# Shaping a minibinder for a putative restriction endonuclease domain

The starting design is a 69-residue helical minibinder that lays its first helix across a cyanobacterial protein containing a putative restriction endonuclease domain.

Target: MVQKFYSLTDEELMQVSSQNPELRFERNADGTLETMPPTGGISSNRELKAGAYLLYWVEQHDLGEVFSSSCGFKLANGAVRSPDAAFVAKGRLPQGWDQGTDEFLNLPPDFVIEIRSKTDGLEKLQDKMQEYIENGVQLGWLIDRQNQQGFVYRADGSINQYPATATLNGENVVPGFTLALKSLL

Starting design: QTERERFIQLQVIVAIAKNAFAEEFVNGEITKEEYKEMALEAVKKKLDYKGMDDFTDEEIEDLIDYNVR

Predicted structure:
Amino acid sequence: MVQKFYSLTDEELMQVSSQNPELRFERNADGTLETMPPTGGISSNRELKAGAYLLYWVEQHDLGEVFSSSCGFKLANGAVRSPDAAFVAKGRLPQGWDQGTDEFLNLPPDFVIEIRSKTDGLEKLQDKMQEYIENGVQLGWLIDRQNQQGFVYRADGSINQYPATATLNGENVVPGFTLALKSLL
Amino acid sequence: QTERERFIQLQVIVAIAKNAFAEEFVNGEITKEEYKEMALEAVKKKLDYKGMDDFTDEEIEDLIDYNVR
């Protein structure tokens, strides 16, 4: 069927990514390709802030590693996703992950932040958050700049919506991490 | 260039074309049908420019339909 014909292997995804360095690519669970346009100034600023706040927390607590929007995570369903910021708890990364070939990571992050861009439909991004949770992510923040709100997705299936004035919490997944939602809106 | 490689290249072109009109679609400025038509026209232009015009309209449309679902 057409779907099988369009499925990319890991190697093919990496080849497409290297051939188009100005674009970011993801792979859907069915193996088909997704891409995003070059990041605009607002998105770039907010992605950097999210990563920086999280990195500062990691530097203070030494509880894991932080990854930028350039990192692909291969999920159990076969999707390869690049959240805008990601945290992986200490001990979960394979031995020598940082000592060899620079590859996609074959595990879900523990915590992800996704910042909605002007080209993202809200429902599609909410579906992606559900995919993360269903594939082993413990906590996810969806930052909806267009509607000035945020959503918190949890491993237990709960979802909470927050107004722009809220402070988001890393809970037991990123303990002691808090961030005013307005910082990413 | 193999058939597989050819369709992977098409998929990249479709993904780029889809992104070109995504904002208008997300904002409700165009319908899903208009989005697909605009993407199809952009894909055909790109294929012609690259000298890759041996895909049928049906092949291109099937991939667009799948990607805009």

At one end of that helix, binder R4 forms a salt bridge with target E12. Midway, I8, V12 and I16 meet a hydrophobic patch including target L8, V16, L23 and L33. At the far end, A22, E23 and V26 rest against the target's K118–G121 loop.

All structures and outcomes here are computed, and none has been tested experimentally. Each trial modifies the working design, the best so far. Residues are the binder's unless assigned to the target.

## 1. Position 19

Problem: How does N19->I, in helix 1, compare with the working design?

Solution: It probably matches it and is not kept. Isoleucine loses asparagine's hydrogen bond to the target T35 backbone but adds contact with target M36 and T119, plausibly an even trade.

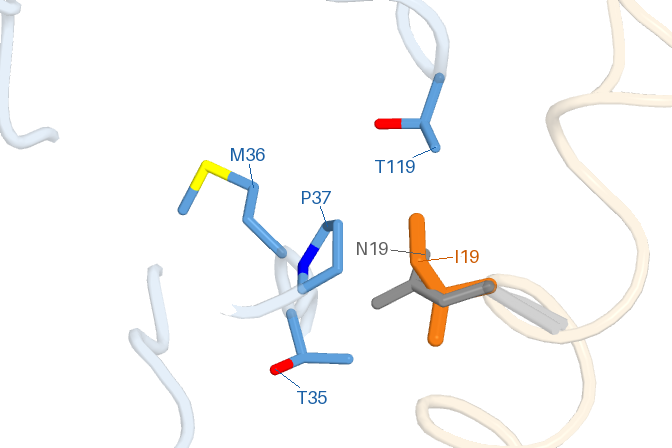
N19->I beside target T35, M36, P37 and T119, with the old side chain gray, the new orange and target residues blue. Throughout, dashed lines are the polar contacts of just the one model drawn; the discussion ignores those that don't recur across predictions.

## 2. Positions 12, 16 and 22

Problem: What does V12->M/I16->M/A22->P, all in helix 1, do to the interaction?

Solution: It is predicted to loosen it. M12 additionally reaches target N20 and F25, while M16 and P22 keep their old partners. Proline may strain the helix, though its effect is not isolated.

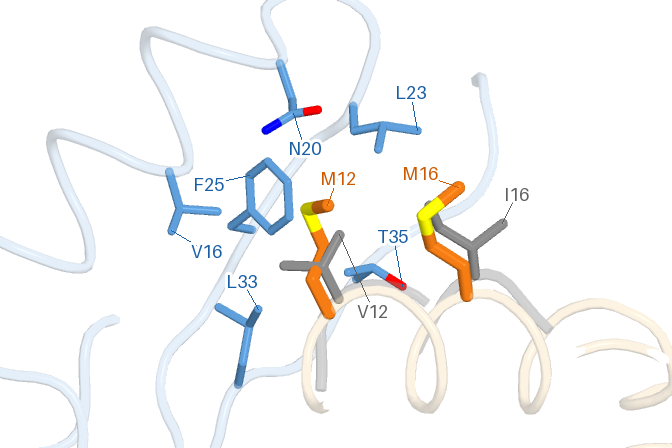
V12->M/I16->M near target V16, L23, F25 and L33.

## 3. Positions 22, 27 and 66

Problem: Is A22->P/N27->F/Y66->W positive, negative or null for affinity?

Solution: Strongly negative, most likely. In the tail, tryptophan loses tyrosine's steady contacts, including a hydrogen bond to target D30. Position 27 stays unengaged, and V26 leaves target D120 and G121, perhaps disturbed by the proline.

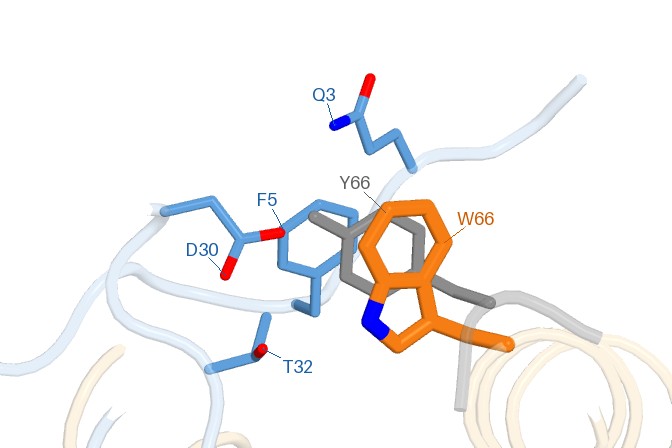
Y66->W near target Q3, D30 and T32.

## 4. Position 62

Problem: How would binding shift with D62->V, in helix 3?

Solution: It would probably not shift, so aspartate stays. It only grazes target V2 in this design, and valine finds no steady partner.

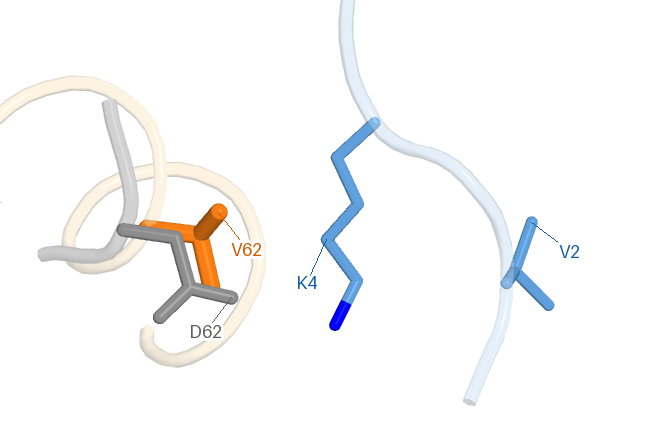
D62->V near target V2 and K4.

## 5. Positions 4, 27 and 69

Problem: How does predicted affinity change with R4->F/N27->A/R69->K?

Solution: It falls sharply. Phenylalanine touches target E12 but cannot replace arginine's salt bridge or its hydrogen bond to the target S7 backbone, a likely cost. A27 stays unengaged, and the tail's new salt bridge from K69 to target D127 does not rescue the combination.

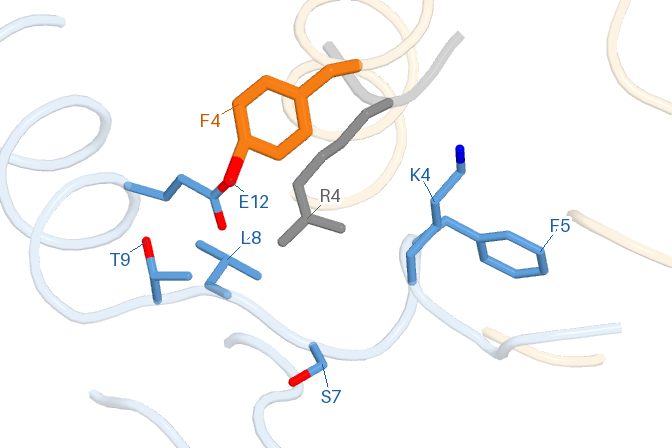
R4->F near target S7, L8 and E12.

## 6. Position 23

Problem: Is there any binding penalty from E23->R, in helix 1?

Solution: None is predicted, and no bonus, so glutamate stays. Arginine still lies against target K118 but replaces a salt bridge with like charges, suggesting that this pairing contributes little.

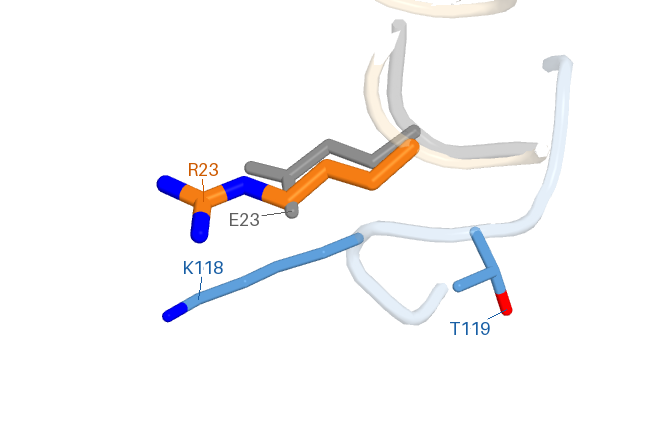
E23->R beside target K118 and T119.

## 7. Position 15

Problem: How does A15->G, in helix 1, compare with the working design?

Solution: It probably outperforms it and is carried forward. Alanine rests on target T35, which glycine only brushes. I8 gains target V16, and V12 exchanges target L33 for F25. Removing the methyl group may let the helix settle differently.

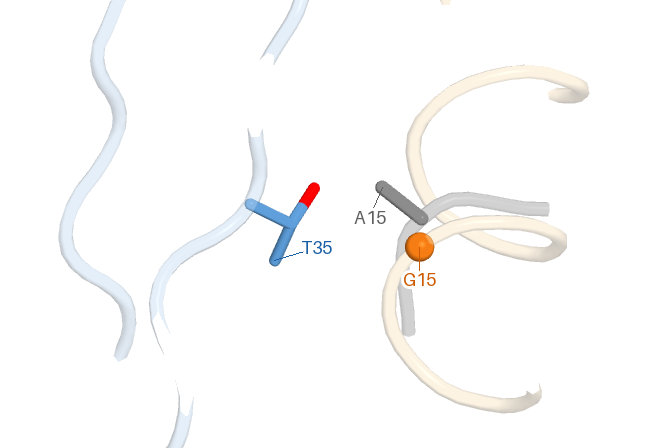
A15->G opposite target T35.

## 8. Position 66

Problem: What does Y66->I, in the tail, do to the interaction?

Solution: It is predicted to tighten it and joins the working design. Isoleucine gives up the hydrogen bond to target D30, keeps target T32 and adds target Y6, which D62 now also touches. A compact hydrophobic side chain seems to fit better here.

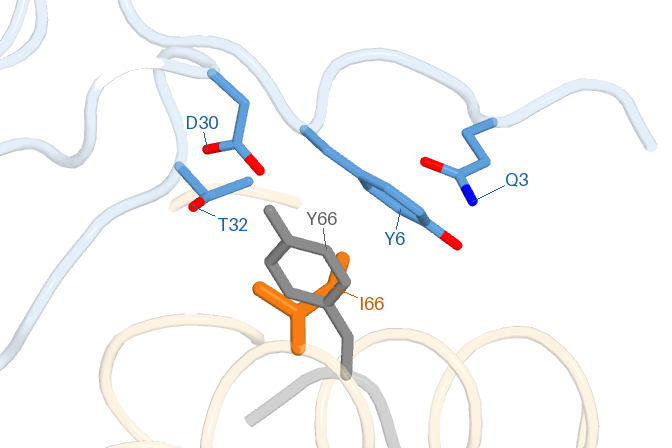
Y66->I among target Y6, D30 and T32.

## 9. Position 19

Problem: Is N19->I now positive, negative or null for affinity?

Solution: Null, most likely, so asparagine stays. Isoleucine again trades the backbone hydrogen bond for broader contact, along target T35, M36 and P37.

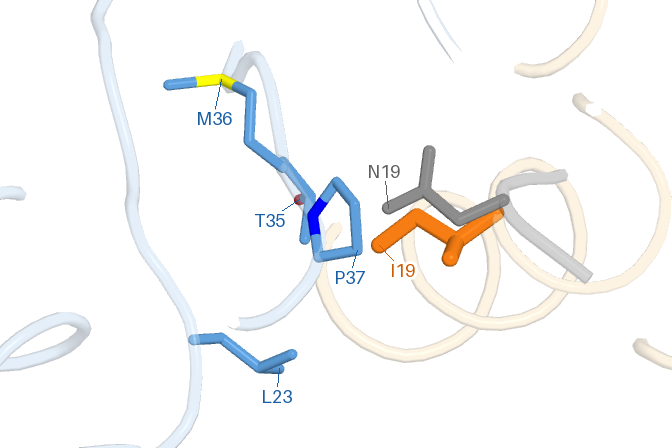
N19->I beside target T35, M36 and P37.

## 10. Position 22

Problem: How would binding shift with A22->E, in helix 1?

Solution: It would likely weaken. Alanine sits against target T119, whereas glutamate merely skims target T119 and K124. The spot seems to suit a small nonpolar group better than a long charged one.

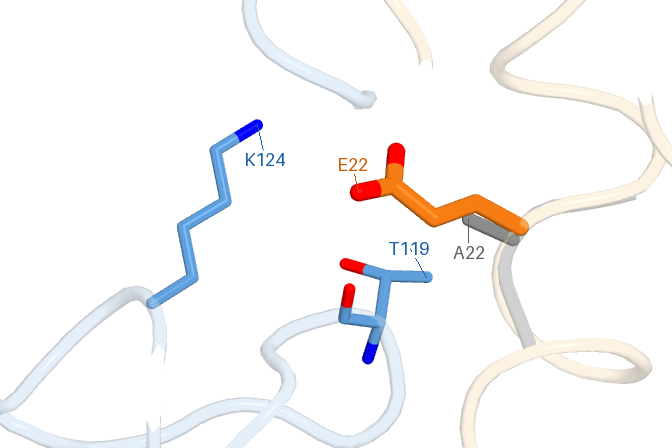
A22->E near target T119 and K124.

## 11. Position 19

Problem: How does predicted affinity change with N19->V?

Solution: It falls. Valine loses asparagine's hydrogen bond and touches target T35, M36 and P37, just as isoleucine does. The contacts do not explain the difference, though valine's smaller surface may repay less of the loss.

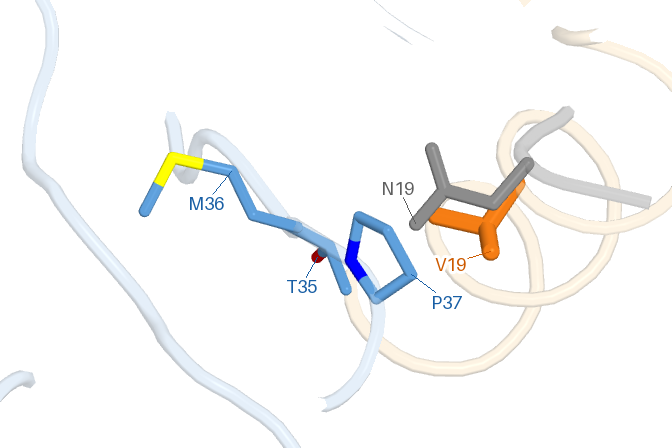
N19->V beside target T35, M36 and P37.

## 12. Positions 23, 26 and 63

Problem: Is there any binding penalty from E23->Q/V26->Q/L63->M?

Solution: Yes, a penalty is predicted. Q23 loses the salt bridge to target K118, Q26 swaps nonpolar contact with target G121 for a backbone hydrogen bond, and M63 in helix 3 keeps target Y6. Trial 6 tolerates losing that bridge, so the cause may lie elsewhere.

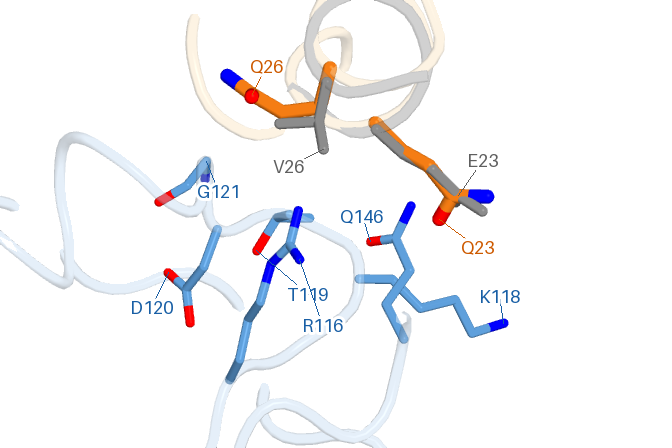
E23->Q/V26->Q near target K118, D120 and G121.

## 13. Positions 19, 22 and 59

Problem: How does N19->D/A22->S/E59->D compare with the working design?

Solution: It probably underperforms it. D19 loses the hydrogen bond to target T35, and S22 hardly reaches target T119. These losses may outweigh a new backbone hydrogen bond between D59, in helix 3, and target Y6.

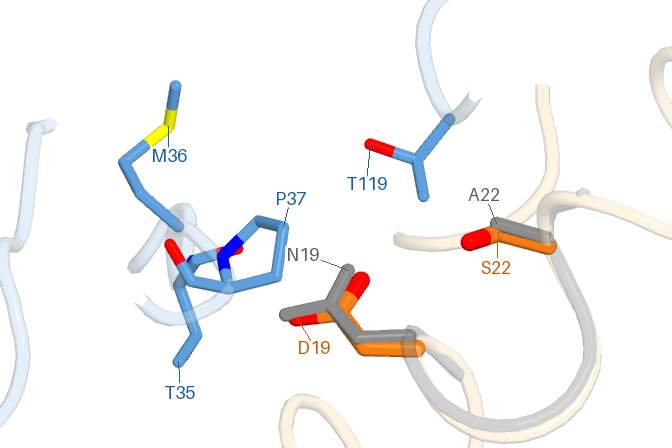
N19->D/A22->S near target T35, P37 and T119.

## 14. Positions 7, 11 and 19

Problem: What does F7->E/Q11->M/N19->I, all in helix 1, do to the interaction?

Solution: It is predicted to tighten it, and all three are kept. Methionine replaces glutamine's hydrogen bonds to the target Y6 and L33 backbones with nonpolar contact across target F5, Y6 and L8. E7 keeps target F5 but loses target Y6, while I19 covers target T35–P37. Since N19->I alone is neutral, the gain may involve positions 7 and 11, whose effects cannot be separated.

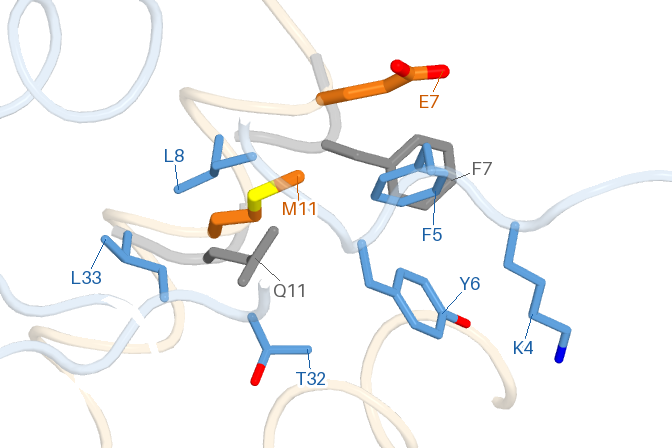
F7->E/Q11->M near target F5, Y6, L8 and L33.

## 15. Position 19

Problem: Is I19->K positive, negative or null for affinity?

Solution: Negative, most likely. Lysine loses contact with target M36 and brings a positive charge close to target K124, and either could hurt.

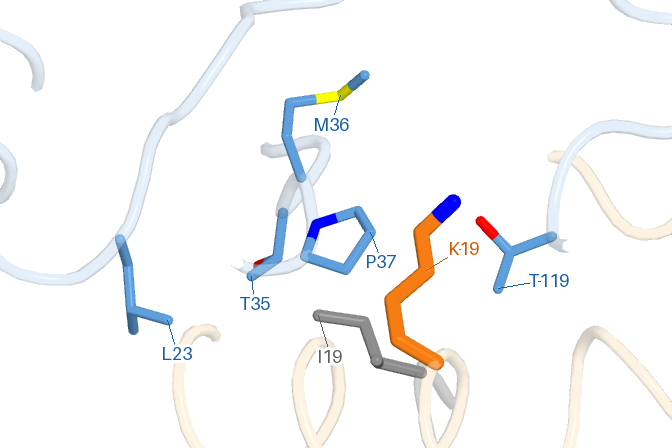
I19->K beside target T35, M36 and P37.

## 16. Positions 19, 66 and 67

Problem: How would binding shift with I19->W/I66->H/N67->E?

Solution: It would likely weaken greatly. Bulky W19 retains only target P37. In the tail, H66 gains a hydrogen bond to target D30, but E67 loses asparagine's hydrogen bonds to target E34 and K124 and sets its negative charge beside the former. Poor fit and repulsion may both contribute.

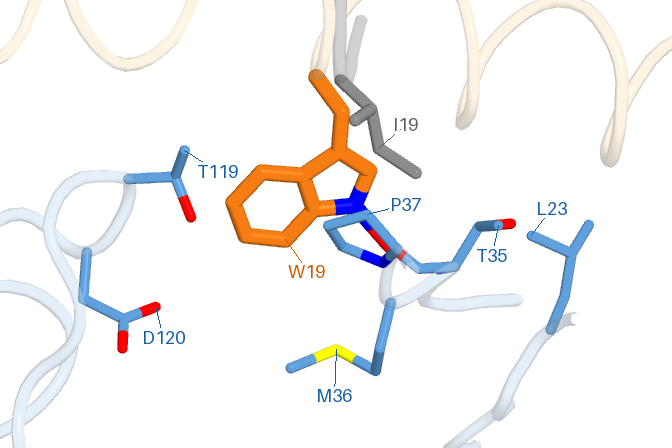
I19->W near target T35, M36 and P37.

## 17. Positions 4, 63 and 69

Problem: How does predicted affinity change with R4->I/L63->K/R69->M?

Solution: It drops steeply. I4 touches target Y6 but loses the backbone hydrogen bonds and the salt bridge to target E12. K63 gives up leucine's hold on target F5 and Y6, and M69 loses the salt bridge to target D127. The binder shifts, and several other contacts with target F5 disappear.

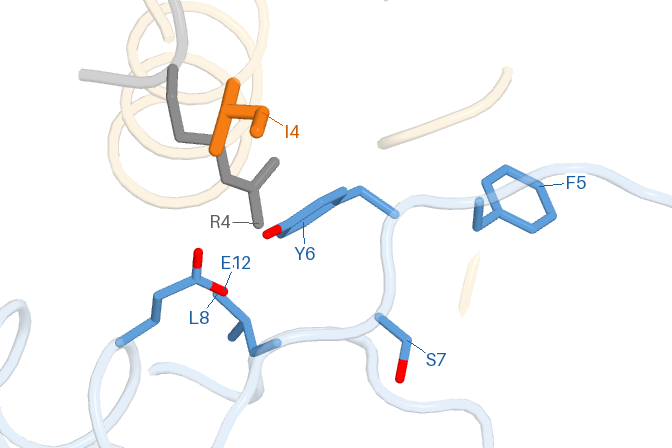
R4->I near target F5, Y6, S7 and E12.

## What this target wants

The best design comes from trial 14 and carries F7->E/Q11->M/A15->G/N19->I/Y66->I. Its interface is confidently modelled and predicted to be far better than the starting one.

Final design: QTEREREIQLMVIVGIAKIAFAEEFVNGEITKEEYKEMALEAVKKKLDYKGMDDFTDEEIEDLIDINVR

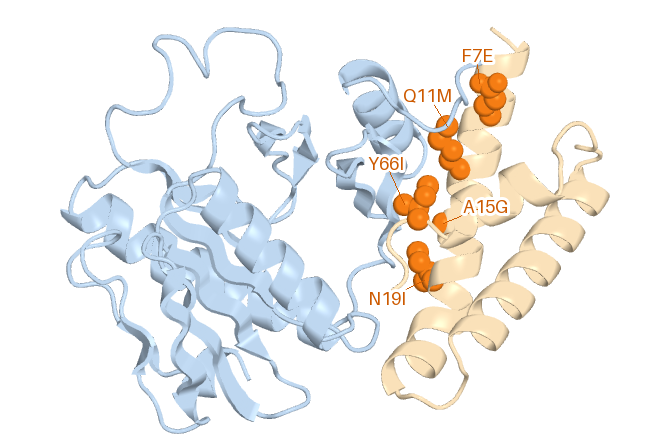
The final complex, with the target pale blue, the binder pale orange and the changed side chains as orange spheres.

The predictions favor nonpolar cover around target F5, Y6 and L8, supplied by I8, L10, M11, F55 and L63. They favor glycine at 15, alanine at 22 and a compact hydrophobic residue at 66. Position 19 accepts isoleucine or asparagine, whereas valine and lysine fare worse.

Polar contacts complete the modelled interface: R4 with target E12 and the nearby backbone, E58 and D62 with target K4, N67 with target E34, and R69 with target D127. The charge at 23 appears to matter little.

The predictions argue against glutamate at 22. They also disfavor replacing R4 with a hydrophobic residue, proline at 22, tryptophan at 19 or 66, lysine at 63 and glutamate at 67, although those warnings rest on combined substitutions.